Biochemist: The target is a tetratricopeptide repeat-containing protein from Microbulbifer: MTNPIIARLRAQLDQGRDSPLLRFGLGSALFNEKAYGEAAEHLQLCVEQMPDHSAAWKLLGRSQLALGDYDRARKAFTSGLEVARMKGDKQVEREIEVFLRKADKLAGN

The starting binder is a nanobody, numbered sequentially along its chain: DVQLVESGGGLVQPGGSLRLSCAASESTSIRSYRAWYRQGPGEQRELVAVIAGKGDAAYADSVKGRFTISRDNAKNMVYLLMSNLRPEDTAVYYCNRTSWAPWGQGTQVTVSS

Backbone model:
Amino acid sequence: MTNPIIARLRAQLDQGRDSPLLRFGLGSALFNEKAYGEAAEHLQLCVEQMPDHSAAWKLLGRSQLALGDYDRARKAFTSGLEVARMKGDKQVEREIEVFLRKADKLAGN
Amino acid sequence: DVQLVESGGGLVQPGGSLRLSCAASESTSIRSYRAWYRQGPGEQRELVAVIAGKGDAAYADSVKGRFTISRDNAKNMVYLLMSNLRPEDTAVYYCNRTSWAPWGQGTQVTVSS
């Protein structure tokens, strides 16, 4: 059974409607379905095109954390933290700090 | 990874302008984003501007309206045009993709009367 939101967003992508906002929407939906590998692929493409998208960096890091790739997770969280600080987004900053500490503990740091 | 070399720094008076350059040693992906960081005396390095591969840019509030990041993908160059400079802008400026990638030498900008 395919999630209708995922199916619709994939169809738009297949039609050539590729954008960072579509990638974020698709990555978010895939994350919620626990398809973390595929979520990370779309979120990576999102942040390459919108490097100031702090929420996308956070979700990329969370996807990589769930996959056990703690090195990549810490890198994504660090980028998101820097962007959140640059933009003054205190809520995302605090959330990423929590996830970064979690990633450090899981990596044995 | 790509080596990045910063240049264009110098001594300027308050209100002055400088254009910093960031040269890549190799061809870079057109989709790869770039960033300018700075580190003032006794301070931690901070992100001041980012530019996406397509040219969309974002800035720290402290430099909005005064700094412009741009890129020339055909030349593998990223620039930072700094206008209306203030003493607080005094720093070593670094071009990088991320804070965990190797840092270059940076280029010193000093704003003093």

Where do they meet?

Structural biologist: On a mostly helical surface. Binder Tyr33 rests against target Pro51 and Trp57, while binder Val50, Ala52 and Ala58 cover the target's Gln49 to Asp52 stretch. Framework Leu47 touches target Glu82, Val83 and Met86, binder Tyr37 and Ser99 hydrogen-bond to Glu82, and binder Trp100 lies against target Lys75 and Thr78. All structures and outcomes here are computed, not measured.

Biochemist: Taking the best design so far as the baseline, what happens to binding with A52K?

Structural biologist: It probably deteriorates sharply. Ala52, in CDR2, fits against target Gln49 and Pro51. With lysine, no reliable pose emerges, suggesting too little room for a long, charged side chain.

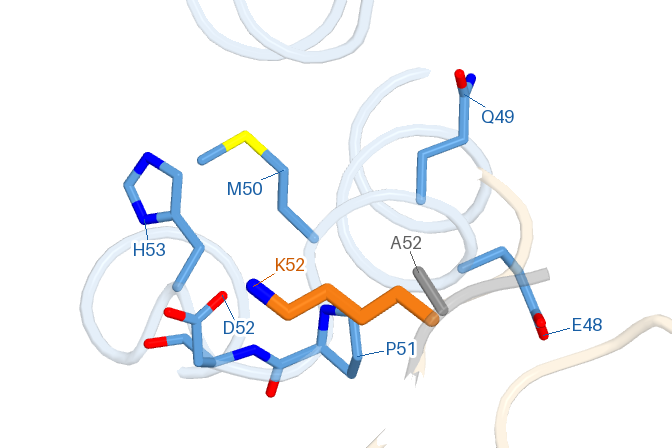
A52K near target Gln49 and Pro51, with the old side chain gray, the new orange and target residues blue. In every panel, a dashed line is a polar contact in that particular model; the discussion ignores those that don't recur across predictions.

Biochemist: Is the interaction likely to be reinforced by D56A?

Structural biologist: Yes, likely reinforced, so this mutant becomes the baseline. Neither residue at this CDR2 position touches the target consistently, so contacts don't explain it. Shedding a negative charge near an acidic surface may help.

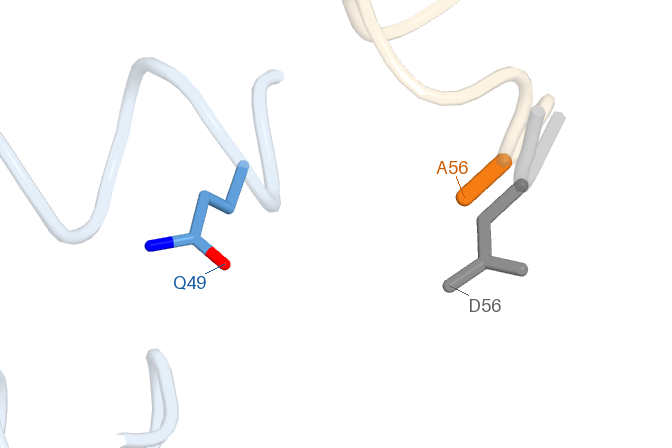
D56A with target Gln49.

Biochemist: Rate A52V as a modification.

Structural biologist: Very harmful to predicted binding. The pose shifts: valine meets target Glu48, Pro51 and Trp57, where alanine met Gln49 and Pro51. Binder Arg31 gains a salt bridge to Glu48, but binder Tyr33 loses Glu48 and Pro51. Even modest bulk seems to displace the binder.

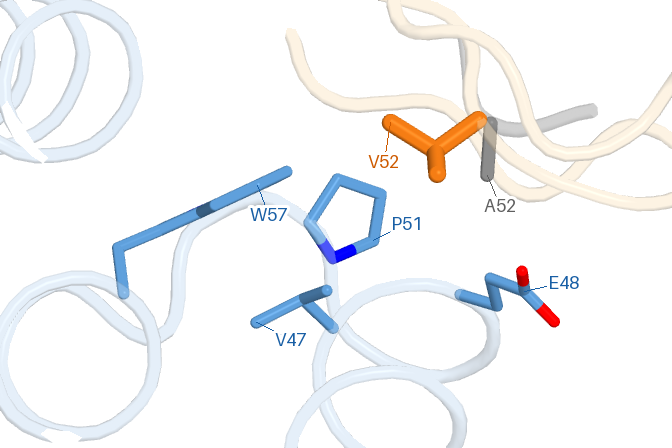
A52V with target Glu48, Pro51 and Trp57.

Biochemist: Assume S99P were introduced. Is binding predicted to drop?

Structural biologist: Yes, steeply. Ser99, in CDR3, has no persistent contact in this baseline. Proline reaches target Thr78, Ser79 and Glu82, but binder Tyr33 loses target Glu48, and binder Ala52 loses Pro51. The rigid ring may disturb how the nanobody sits.

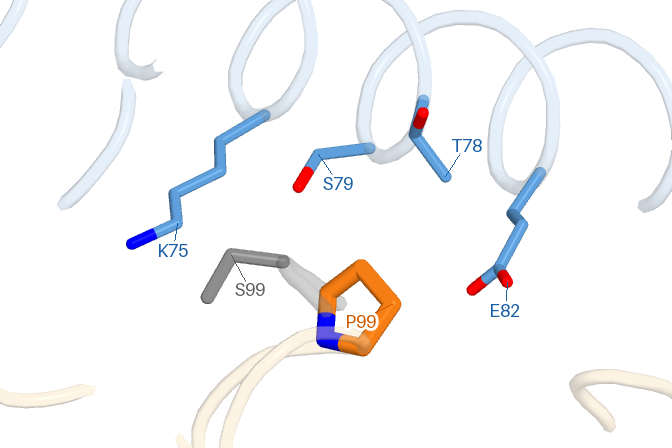
S99P with target Thr78, Ser79 and Glu82.

Biochemist: Would V50P tighten or loosen the grip?

Structural biologist: Loosen it greatly, the prediction says. Val50 gives target Pro51 a nonpolar partner, and the mutant has no dependable pose. Proline lacks a backbone NH and may distort the strand entering CDR2.

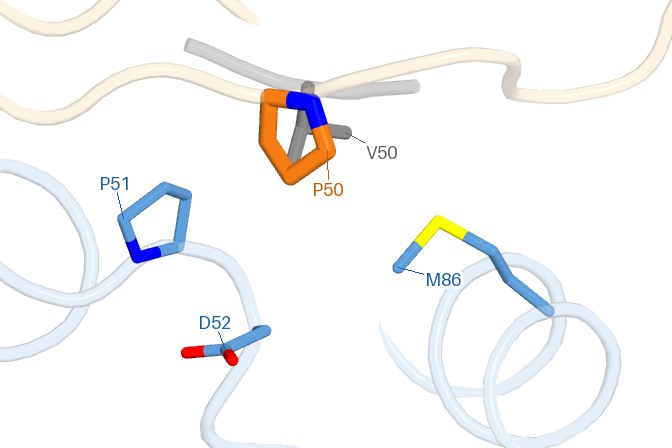
V50P with target Pro51, Asp52 and Met86.

Biochemist: Are Y33R, V50W and Y59F together likely to hurt?

Structural biologist: Yes, probably badly. In the baseline, Tyr33 contacts target Glu48, Pro51 and Trp57, Val50 contacts Pro51, and Tyr59 grazes Met86. The mutant finds no convincing placement. Charge and bulk both arrive beside Pro51, but no single replacement can be blamed.

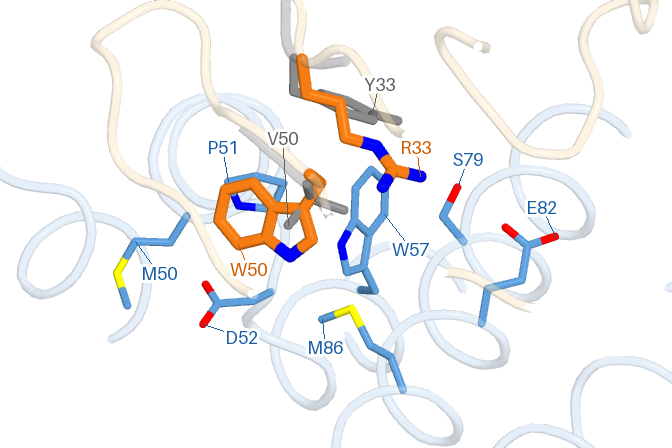
Y33R and V50W with target Pro51, Asp52 and Trp57.

Biochemist: What happens with A58Y?

Structural biologist: Binding probably falls a long way. Ala58, in CDR2, sits against target Asp52. With tyrosine the pose becomes uncertain, perhaps because the ring cannot fit where a methyl group did.

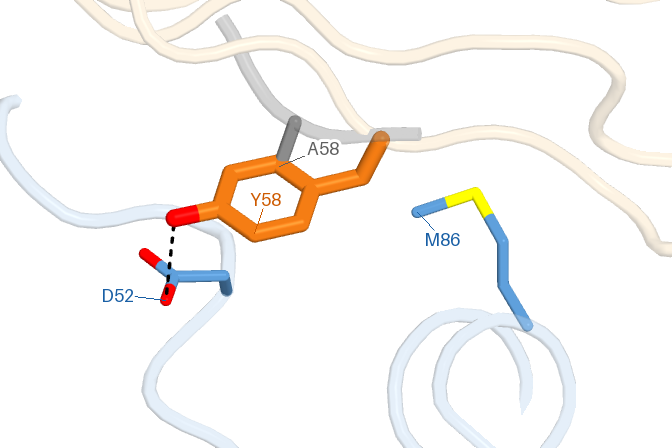
A58Y with target Asp52 and Met86.

Biochemist: Is V50Q likely to reinforce the interaction?

Structural biologist: No, it is likely much undermined. Valine's contact with target Pro51 gives way to an unresolved pose. Glutamine is longer and polar, and Pro51's ring offers no hydrogen-bond partner. This position seems to want compact, nonpolar packing on an undistorted strand.

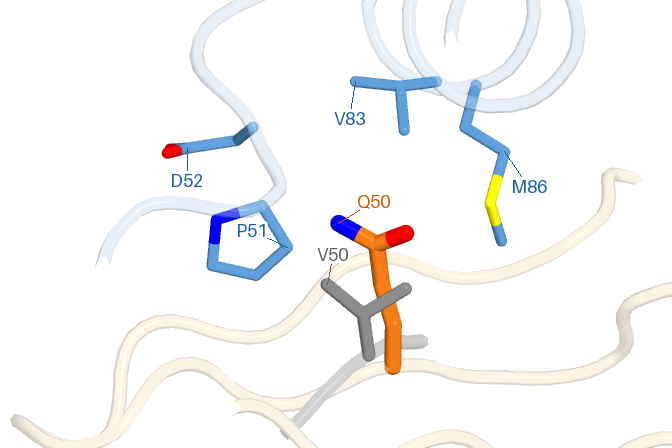
V50Q with target Pro51, Val83 and Met86.

Biochemist: How would you rate A58K?

Structural biologist: Very harmful, most likely. Lysine could in principle pair with target Asp52, which alanine touches, yet no trustworthy complex appears. As with tyrosine, size may be the obstacle.

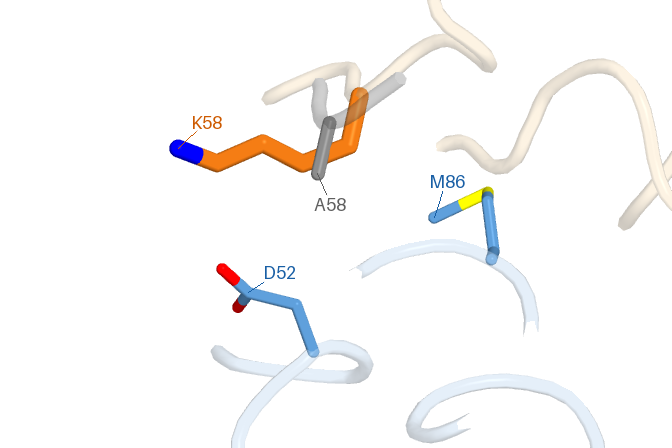
A58K with target Asp52 and Met86.

Biochemist: Assume A58D instead. Does predicted binding drop?

Structural biologist: Yes, though less severely. Aspartate keeps alanine's contact with target Asp52, adds Met86 and forms a salt bridge with target Lys87. But it puts two negative charges close together, and repulsion from Asp52 plausibly outweighs those gains.

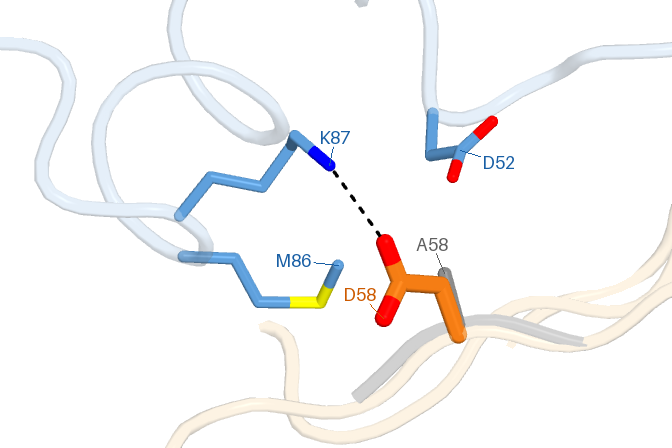
A58D with target Asp52, Met86 and Lys87.

Biochemist: Would A52P tighten or loosen the hold?

Structural biologist: It is expected to loosen it considerably. Alanine's fit against target Gln49 and Pro51 is replaced by no clear binding arrangement. Proline adds bulk and restricts the backbone, and either could upset CDR2.

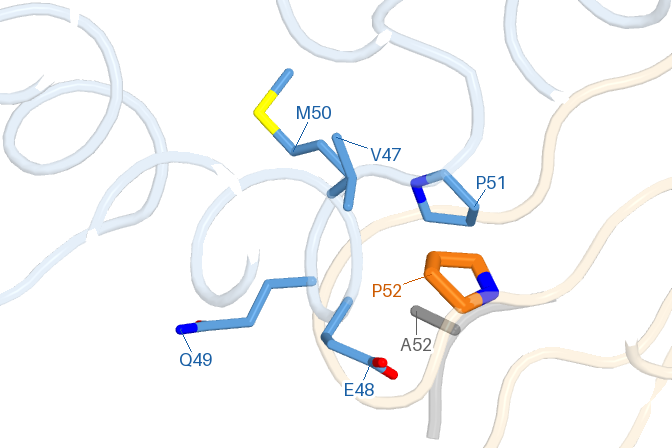
A52P with target Glu48, Gln49 and Pro51.

Biochemist: Is S99G likely to hurt the interaction?

Structural biologist: No, it should help, by the prediction, and it joins D56A in the baseline. Where serine had no lasting contact, glycine's backbone hydrogen-bonds to target Ser79 and Glu82. Binder Thr98 gains a hydrogen bond to Ser79, although binder Trp100 loses target Lys75. Glycine's flexibility may let CDR3 settle against the helix, as proline's rigidity would not.

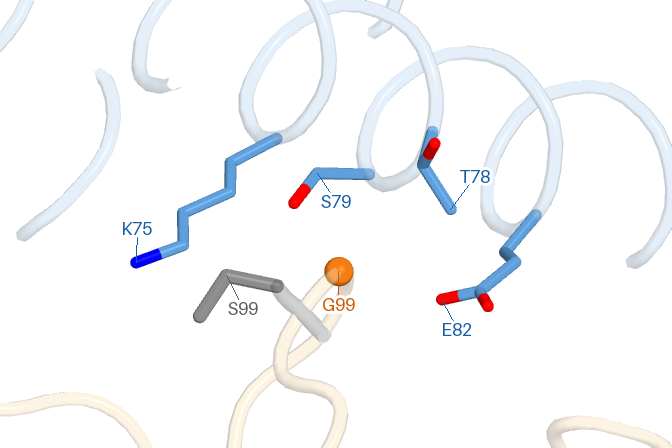
S99G with target Thr78, Ser79 and Glu82.

Biochemist: What does Y33K do to binding?

Structural biologist: It probably weakens it drastically. Tyr33, in CDR1, lies against target Glu48, Pro51 and Trp57, with a backbone hydrogen bond to Glu48. Lysine yields no credible pose. A flexible chain is presumably a poor substitute for a flat ring here.

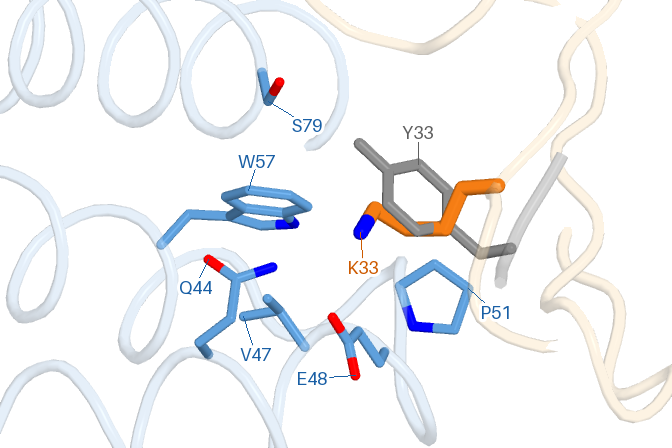
Y33K with target Glu48, Pro51 and Trp57.

Biochemist: On this baseline, is A52K likely to reinforce the interaction?

Structural biologist: No, it is likely undermined severely. The binder adopts another pose, and lysine holds no regular contact, whereas alanine touched target Gln49 and Pro51. The intervening replacements apparently make no room for it.

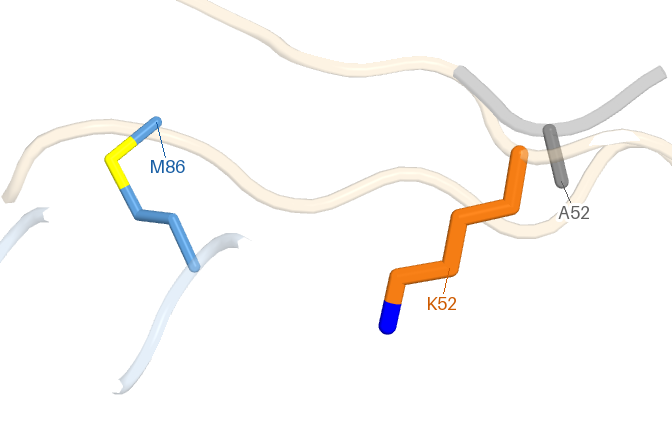
A52K with target Met86.

Biochemist: Rate Y33F, K54V and T98L together.

Structural biologist: Beneficial, most likely, and all three enter the baseline. Phe33 keeps tyrosine's packing partners and adds target Val47, without the backbone hydrogen bond to Glu48. CDR2 position 54 stays marginal, brushing target Glu48 instead of Gln49. Leu98 gives up threonine's side-chain hydrogen bond to target Ser79, keeps the backbone one and reaches target Trp57 and Val83.

Elsewhere, binder Arg31 forms a salt bridge with Glu48, binder Ala60 meets target Met86, and binder Trp100 hydrogen-bonds to target Lys75's backbone, while Gly99 loses its hydrogen bonds. Better nonpolar coverage around Trp57 is a plausible cause, but the credit belongs to the combination.

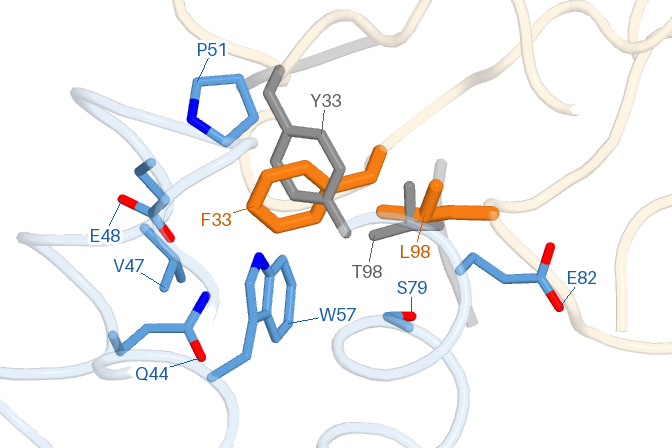
T98L and Y33F with target Val47, Pro51, Trp57 and Ser79.

Biochemist: Assume F33R were introduced. Is binding predicted to fall?

Structural biologist: Yes, it is. Arginine retains target Glu48, Pro51 and Trp57 but loses Val47. It makes a salt bridge and backbone hydrogen bond with Glu48, and binder Arg97 also pairs with that glutamate. However, Arg31 loses its bridge and Leu98 its packing on target Ser79. The new charge pairs seemingly cannot repay the lost aromatic fit.

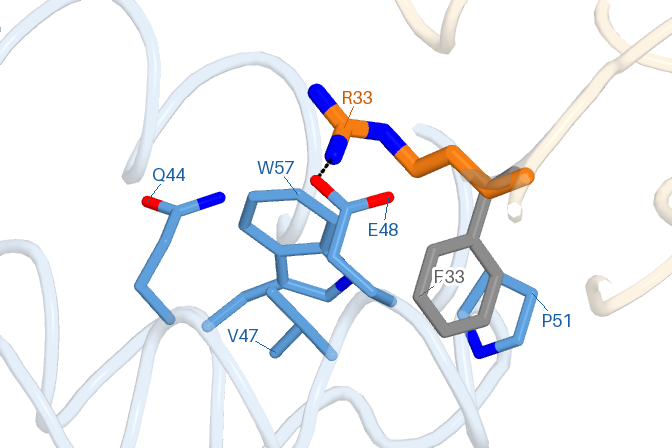
F33R with target Val47, Glu48, Pro51 and Trp57.

Biochemist: Would F33L, R97K and L98N together tighten or loosen the grip?

Structural biologist: Loosen it markedly, in the model. Leu33 keeps target Pro51 and Trp57 but loses Val47 and Glu48. Lys97 lacks arginine's faint touch on target Ser79. Asn98 hydrogen-bonds to Ser79 and meets Glu82, but leaves Trp57 and Val83. Binder Ala56 gains Pro51, while Trp100 loses its bond to target Lys75. Thinner nonpolar packing may be responsible, though the individual effects are inseparable.

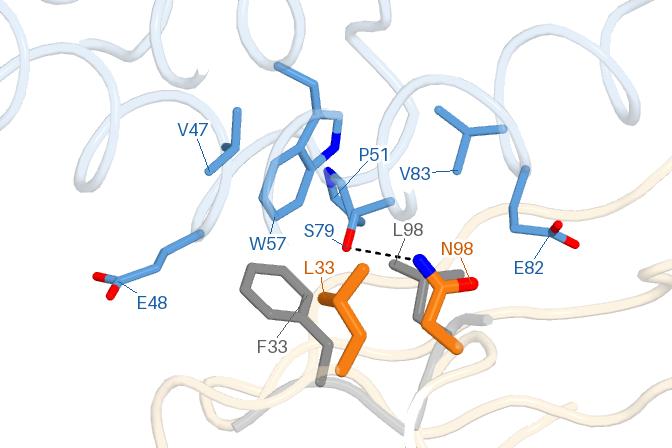
L98N and F33L with target Pro51, Trp57, Ser79 and Val83.

Biochemist: Is L98I likely to hurt?

Structural biologist: Yes, a large loss is predicted. Isoleucine keeps the packing and backbone hydrogen bond with target Ser79 but misses Trp57 and Val83, and binder Trp100 loses its bond to target Lys75. Isoleucine branches nearer the backbone than leucine, so shape appears to matter beyond hydrophobicity.

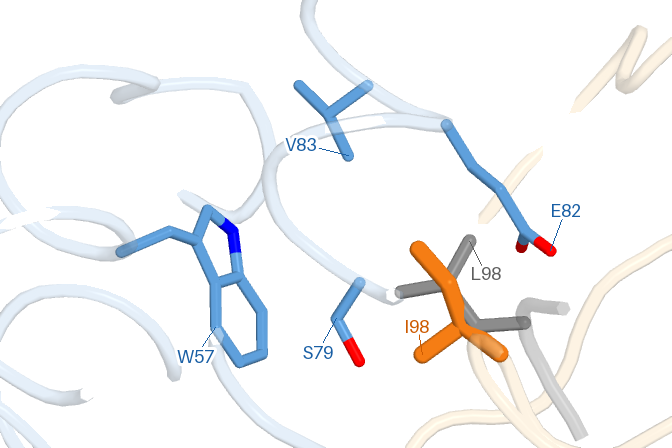
L98I with target Trp57, Ser79 and Val83.

Biochemist: Which design comes out best overall?

Structural biologist: The one carrying Y33F, K54V, D56A, T98L and S99G. It is predicted to bind far better than the start, with a confidently modelled interface: DVQLVESGGGLVQPGGSLRLSCAASESTSIRSFRAWYRQGPGEQRELVAVIAGVGAAAYADSVKGRFTISRDNAKNMVYLLMSNLRPEDTAVYYCNRLGWAPWGQGTQVTVSS

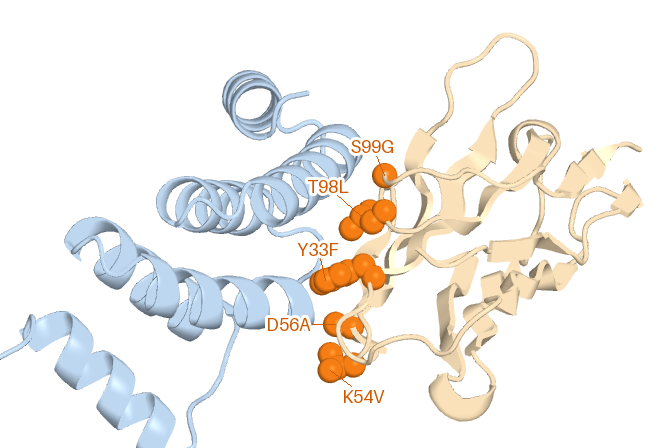
The final complex, with the target pale blue, the binder pale orange and side chains that differ from the start as orange spheres.

Biochemist: So what does this target want from a binder?

Structural biologist: The predictions favor nonpolar coverage of target Val47, Pro51, Trp57 and Val83, from an aromatic ring at binder position 33 and leucine at 98. They favor compact residues facing the target's Glu48 to Asp52 stretch: valine at 50 and alanine at 52, 56 and 58. Glycine suits 99, perhaps for its flexibility.

Around that core, binder Arg31 pairs with target Glu48, Tyr37 hydrogen-bonds to Glu82, Leu47 and Ala60 cover Met86, and Trp100 lies on Lys75 and Thr78, although none was itself varied.

The predictions disfavor larger side chains at 52 or 58, glutamine at 50, proline at 50, 52 or 99, positive charge at 33, isoleucine at 98, and an acid beside target Asp52. Close fit appears to count for more here than added salt bridges.